Engineer: The target is a SnoaL-like domain-containing protein.

Target sequence: MTEKDMKALVERMYAAAMAGDVDAVDEIFAPGFYSHPMGTTGVEAVKNAWREILARYPELRVEADQMVAEGDTVAVRASVYPRPGADGEPAALLEMMRVEDGRIAELWAASNVSLR

Starting binder sequence: MEEFERELEEILEFAESIEEKVEEFEEEVSELLEKYGKPPEVEINLIYARLILKLARMIAKKNPKMAKRLAKLAEEVLKEAIEELRRRRQ

Analyst: All structures and binding outcomes here are computer predictions, not measurements.

Engineer: The first mutant carries N63→F and K65→R. The binder's loop residue N63 only grazes target E70 and T73, while K65, in helix 3, rests against E70. How would its affinity compare with the start?

Analyst: Predicted affinity is higher, so both substitutions stay. F63 packs against target T73, M96, R98 and W108, while R65 keeps the E70 contact. An aromatic ring covering that largely nonpolar patch is the likely reason, though the two changes come together.

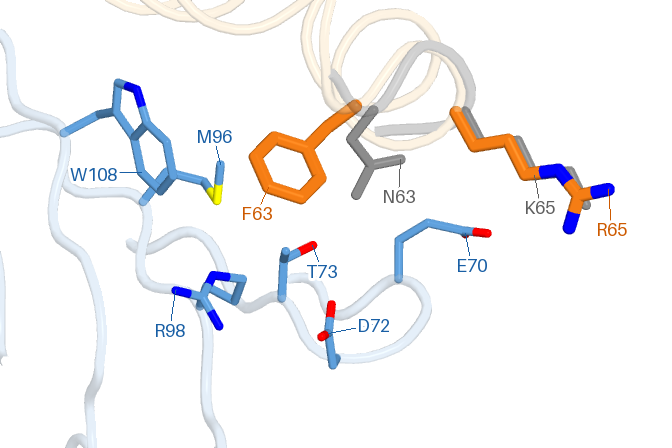
N63→F and K65→R near target E70, T73, M96 and W108, with old side chains gray, new ones orange and target residues blue. Only one of the repeated predictions is pictured each time, with dashes for its possible hydrogen bonds; the discussion ignores those that don't recur across predictions.

Engineer: I'm deciding whether to order F63→H, which replaces that ring on target T73, M96, R98 and W108. Does it bind better or worse than the best design so far?

Analyst: Far worse, by prediction, so F63 stays. Histidine still meets M96 and W108 but loses T73 and R98, and binder K62 loses its salt bridge to target E106. The patch seems to prefer a larger, more hydrophobic ring.

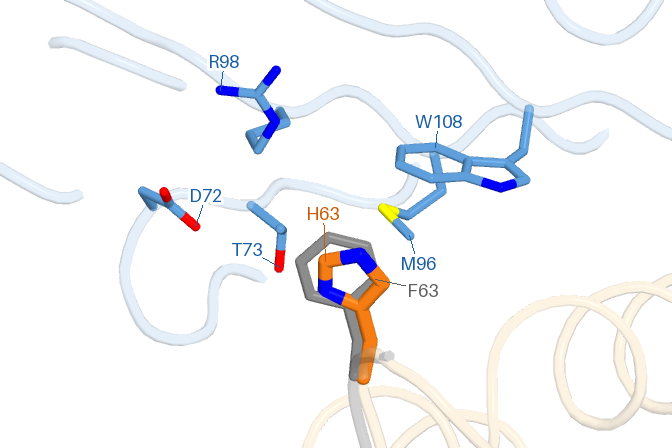
F63→H beside target T73, M96, R98 and W108.

Engineer: Take Y48→A, L51→F, L55→V and R69→H. In binder helix 2, Y48 lies on target R77, A92 and L94, L51 on A92, L94 and A110 through N112, and L55 on L94, M96 and W108. Binder R69 pairs with target E70. Does this set favor binding or disfavor it?

Analyst: It strongly disfavors predicted binding and is dropped. No reliable bound arrangement emerges. Reshaping the hydrophobic face while weakening a charge pair could explain that, but no single substitution can be blamed.

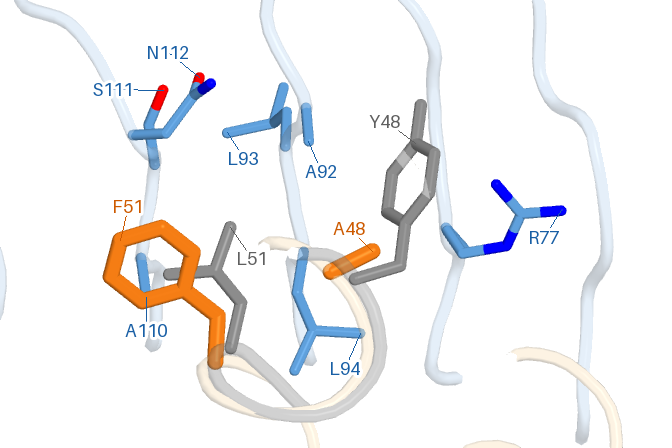
L51→F and Y48→A near target R77, A92, L94 and A110.

Engineer: Binder M66, in helix 3, spans target V68 through E70 and T73 through A75. Tell me whether M66→L raises, lowers or preserves binding.

Analyst: It lowers predicted binding sharply, with no clear placement on the target, so M66 stays. Leucine is also hydrophobic, which suggests shape matters: slender, flexible methionine may fit against these strands where a branched side chain cannot.

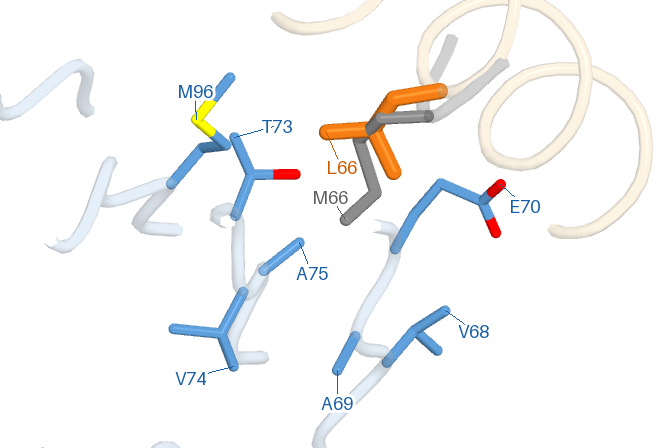
M66→L among target V68, E70, T73 and A75.

Engineer: Suppose we swap in I47→E, Y48→F and M66→Q. Binder I47 touches target N112, Y48 hydrogen-bonds to target S79 and the A78 backbone, and M66 covers the strands just described. Does the binder hold on any differently?

Analyst: Yes, it is predicted to lose much of its hold, and the mutant is set aside. Its position is too uncertain to read contacts. Two nonpolar side chains turn polar and a hydroxyl disappears, any of which might contribute.

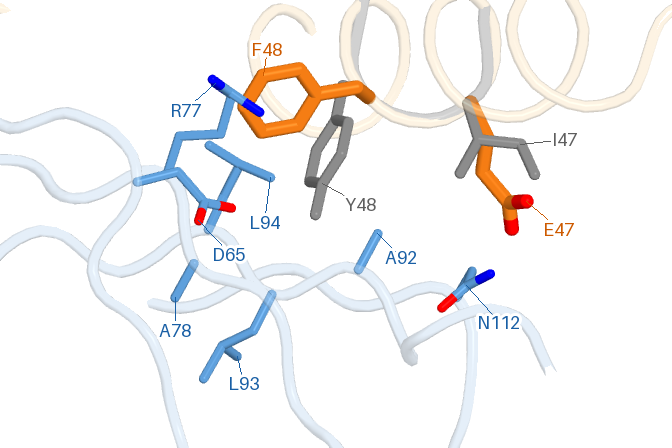
Y48→F and I47→E, laid onto the earlier design's pose, near target R77, A78 and N112.

Engineer: Imagine only K62→R. This helix 2 lysine forms a salt bridge with target E106 and sits near the like-charged target R98. How would affinity compare?

Analyst: Computed affinity is higher, making this the best design so far. Arginine has the same charged neighbors. Elsewhere, binder K54 gains contact with target A110, and binder E43 no longer crowds the like-charged target E89. Those shifts may help, but the local contacts don't explain the gain.

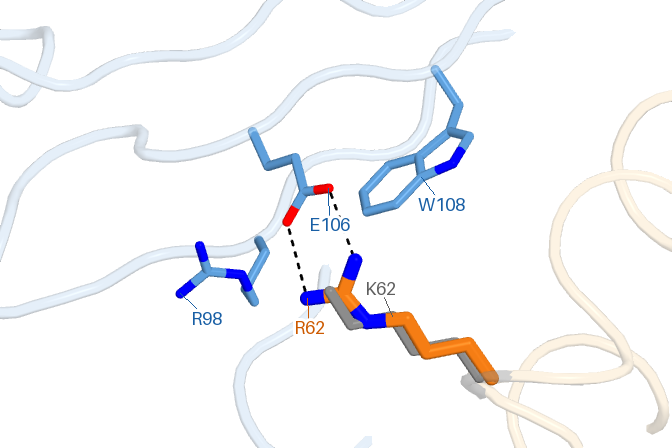
K62→R beside target R98, E106 and W108.

Engineer: I'm considering ordering L55→M with R62→K. Binder L55 sits on target L94, M96 and W108, and R62 pairs with target E106. Better or worse?

Analyst: Worse; predicted binding drops, so neither is kept. M55 also reaches target E95 and A109, but binder Y48 and L51 both lose target L94. K62 retains the salt bridge. Methionine may disturb its neighbors' packing, though undoing the helpful arginine could itself account for the drop.

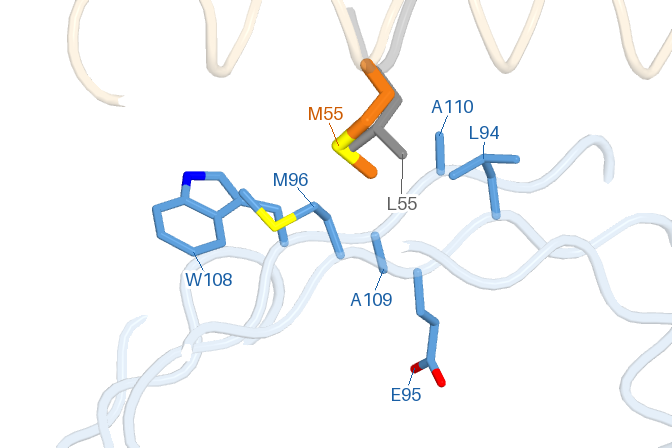
L55→M against target L94, E95, M96, W108 and A109.

Engineer: Next come Y48→H, L51→D, L70→Q and L73→E. Binder Y48 and L51 share target A92 and L94. In helix 3, L70 brushes target A75 and L73 meets target Q66. Is binding favored or disfavored?

Analyst: Heavily disfavored in the prediction, which finds no convincing complex, so all four are discarded. Burying aspartate against nonpolar residues is probably costly, as may be making helix 3 more polar, but these effects aren't separated.

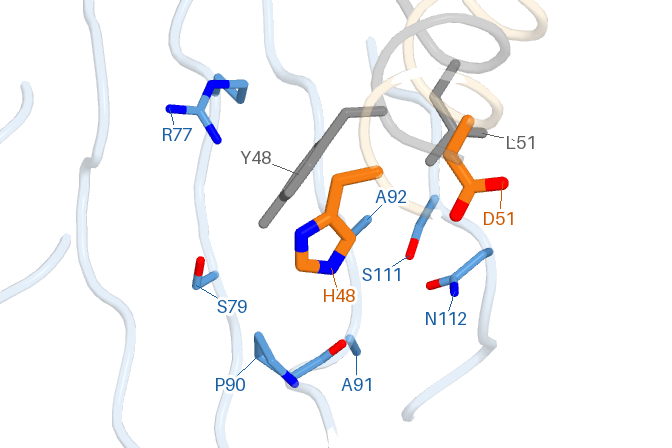
Y48→H and L51→D, overlaid on the earlier design's pose, near target R77, S79, A92 and S111.

Engineer: Y48→I with R62→M replaces the binder's hydrogen-bonding partner for target A78 and S79 and its salt-bridge partner for E106. Does that raise, lower or preserve binding?

Analyst: It roughly preserves predicted binding, and the best design so far stands. I48 contacts target R77 and A92, M62 just skims target W108, and binder I44 settles against target P90. Those polar bonds seem dispensable here, perhaps because nonpolar packing compensates.

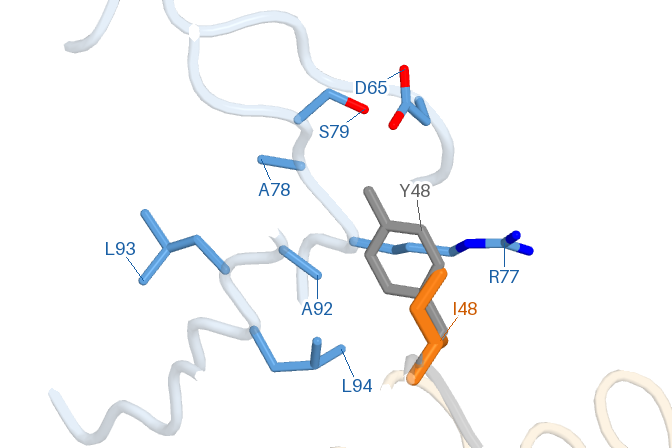
Y48→I near target R77, S79, A92 and L94.

Engineer: If we swap in Y48→R and L55→E, where both old residues touch target L94 and L55 also covers M96 and W108, does the hold change?

Analyst: Yes, the modeled hold is far weaker, without a dependable binding position, so neither is adopted. Plausibly, glutamate is poorly suited to that greasy patch and arginine is repelled by target R77.

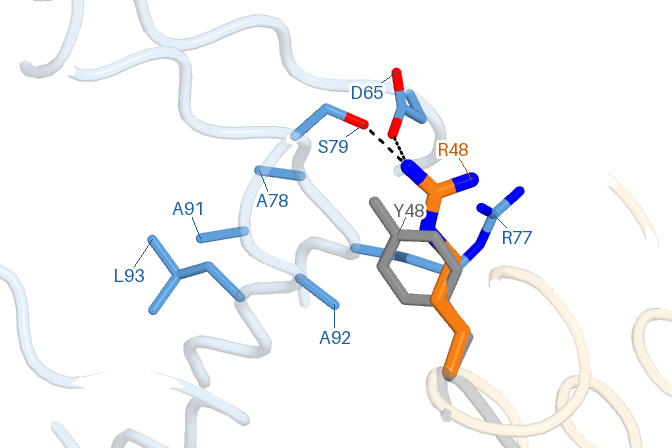
Y48→R near target D65, R77 and A92.

Engineer: Picture R62→D, F63→D and M66→L together. These binder residues contact target E106, the M96 and W108 patch, and the strands around V68, respectively. How would affinity compare?

Analyst: It is expected to be much lower, with no trustworthy complex, and the mutant is dropped. M66→L already fares badly alone. The aspartates may add repulsion from target E106 and a loss of aromatic packing.

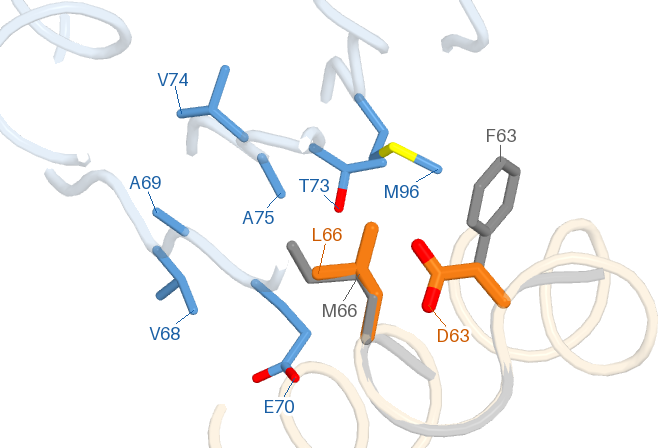
M66→L and F63→D, laid onto the earlier design's pose, near target V68, E70, T73 and M96.

Engineer: What about ordering F63→D alone, replacing the ring on target T73, M96, R98 and W108? Better or worse?

Analyst: Much worse; predicted binding falls and the binder's placement is unresolved. F63 stays. Together with the histidine result, this suggests the patch needs hydrophobic bulk, even with positive R98 nearby.

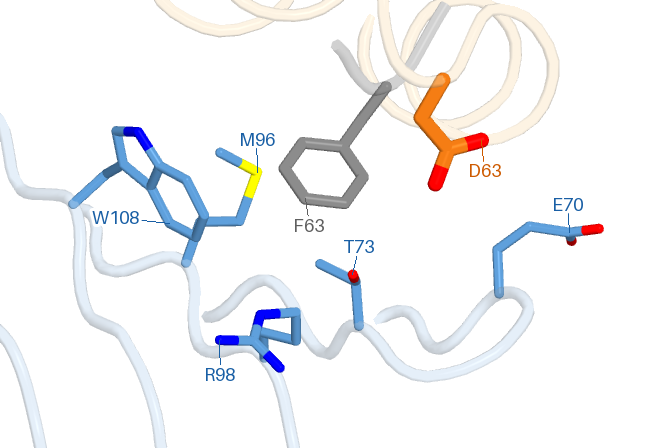
F63→D beside target T73, M96, R98 and W108.

Engineer: Consider I44→R, Y48→W, I52→D and R69→K. In helix 2, I44 lightly touches target E89 and P90, Y48 bonds to A78 and S79, and I52 leans on L94. Binder R69 pairs with target E70. Do they favor binding or disfavor it?

Analyst: They favor predicted binding, and all four carry forward. R44 hydrogen-bonds to target S79 and the P90 backbone. W48 lies against target R77, A78, A92 and L93, D52 forms a salt bridge with R77, and K69 keeps the E70 pairing. Arginine may take over tyrosine's polar role while aspartate finds a complementary charge, but the credit belongs to the set.

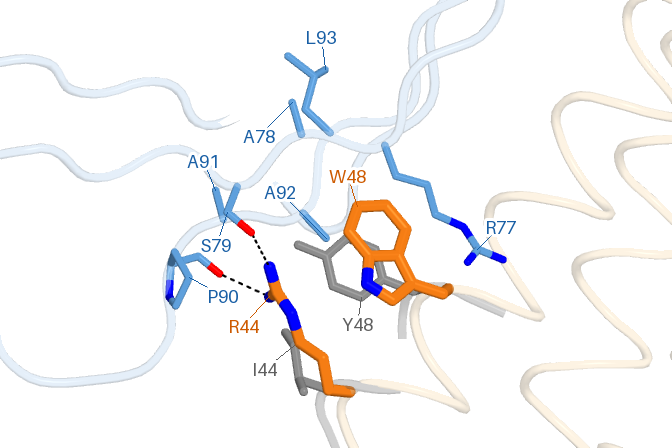
Y48→W and I44→R near target R77, S79, P90 and A92.

Engineer: Binder E2, in helix 1, has no lasting target contact. Does E2→S raise, lower or preserve binding?

Analyst: It preserves computed binding and isn't retained. Serine makes no stable contact either, which probably explains why little changes.

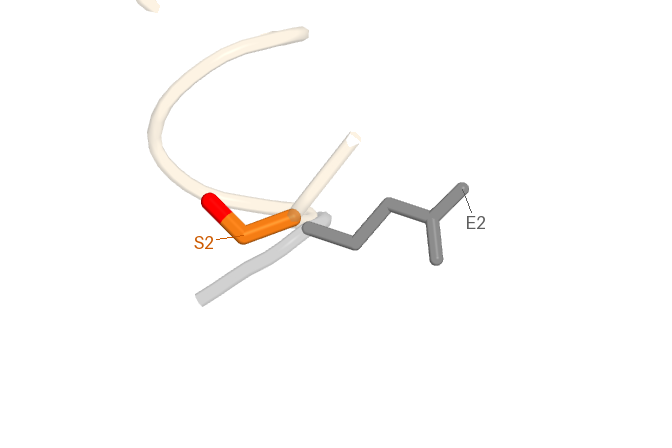
E2→S, with no target residue close enough to draw.

Engineer: Suppose we swap in L51→F and V77→Y. Binder L51 nestles against target A92, L94, A110 and S111, while binder V77, in helix 3, only grazes target R77. Does it hold differently?

Analyst: Yes, its predicted hold weakens greatly, with no well-defined complex, so both are rejected. The larger rings may cause crowding. Both mutants containing L51→F fare badly, though neither isolates it.

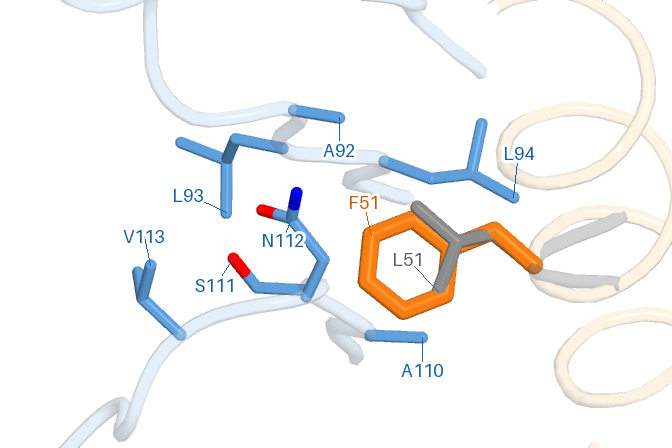
L51→F, overlaid on the earlier design's pose, near target A92, L94, A110 and S111.

Engineer: Imagine E9→R, L32→Y and V77→A. Binder E9 and L32, in helix 1, make no persistent target contact, and V77 has just that light touch on target R77. How would affinity compare?

Analyst: Predicted affinity is higher, so this becomes the best design so far. R9 and Y32 still don't engage the target, and A77 remains marginal. Binder R44 adds packing against target P90, but the contacts don't really explain the improvement.

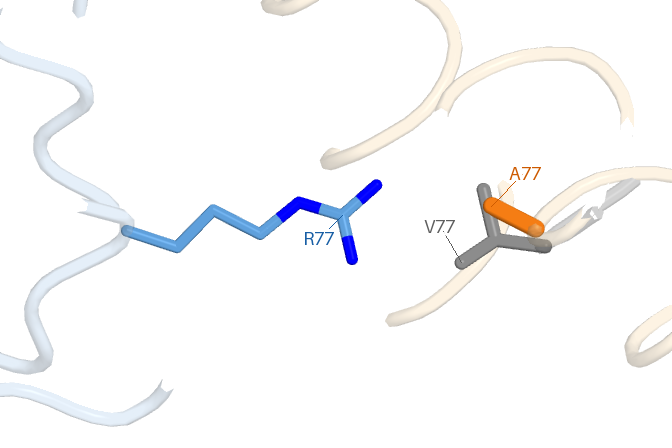
Binder V77→A beside target R77.

Engineer: I'm weighing an order for R44→A with D52→T. Binder R44 bonds to target S79 and P90, and D52 pairs with target R77. Better or worse?

Analyst: Worse; modeled binding drops, so R44 and D52 remain. A44 scarcely reaches target R77, and T52 rests on target L94. Nearby packing shifts too, apparently without making up for the lost hydrogen bonds and salt bridge. Which loss matters more is unclear.

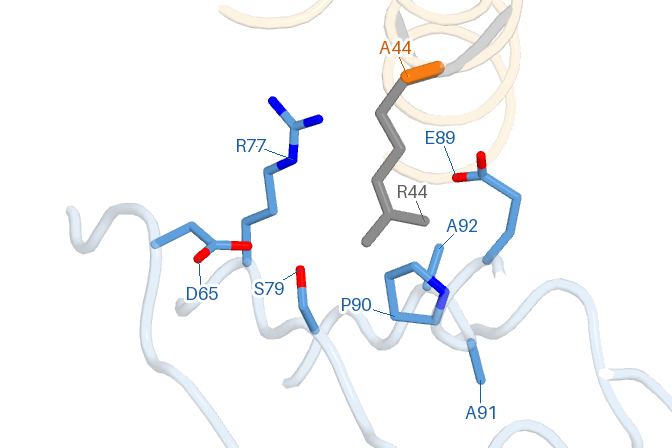
R44→A near target R77, S79, P90 and A92.

Engineer: Take R62→A and R65→K. Binder R62 pairs with target E106 and leans on W108, while R65 forms a salt bridge with target E70. Is binding favored or disfavored?

Analyst: Neither, it seems from the prediction, so the design stays as it is. A62 has no consistent contact, and K65 touches E70 without the salt bridge. These charge pairs may contribute little, which fits the R62→M mutant but leaves the earlier K62→R gain unexplained.

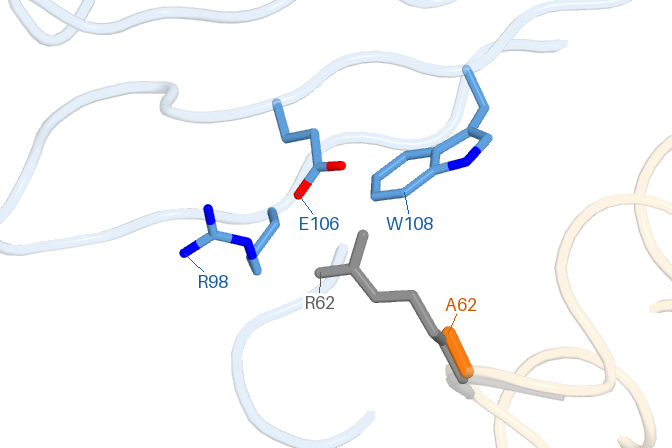
R62→A beside target R98, E106 and W108.

Engineer: Which design is best overall?

Analyst: The one carrying E9→R, L32→Y, I44→R, Y48→W, I52→D, K62→R, N63→F, K65→R, R69→K and V77→A. It is predicted to bind far better than the start, with a confidently modeled interface.

Final sequence: MEEFERELREILEFAESIEEKVEEFEEEVSEYLEKYGKPPEVERNLIWARLDLKLARMIAKRFPRMAKKLAKLAEEALKEAIEELRRRRQ

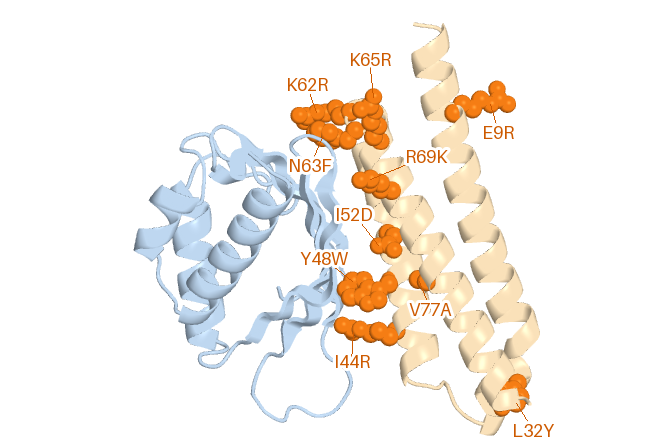
The final complex, with the target pale blue, the binder pale orange and side chains that differ from the start as orange spheres.

Engineer: What does this target want from a binder?

Analyst: The predictions favor a well-fitted hydrophobic face across the target's strands. The clearest evidence is for phenylalanine at binder position 63, on target M96 and W108, and methionine at 66, beside target V68 and T73. Combined substitutions also support leucines at 51 and 55, around target L94, and a substantial hydrophobic side chain at 48, where tyrosine, isoleucine and tryptophan all appear workable.

Around that face, they favor polar residues with partners: arginine at 44 for target S79 and P90, together with aspartate at 52 for target R77, and a positive residue at 69 for target E70. Binder positions 62 and 65 look more forgiving. They disfavor histidine or aspartate at 63 and leucine at 66 and, less certainly, acidic residues at 51 or 55 and aromatic bulk at 51.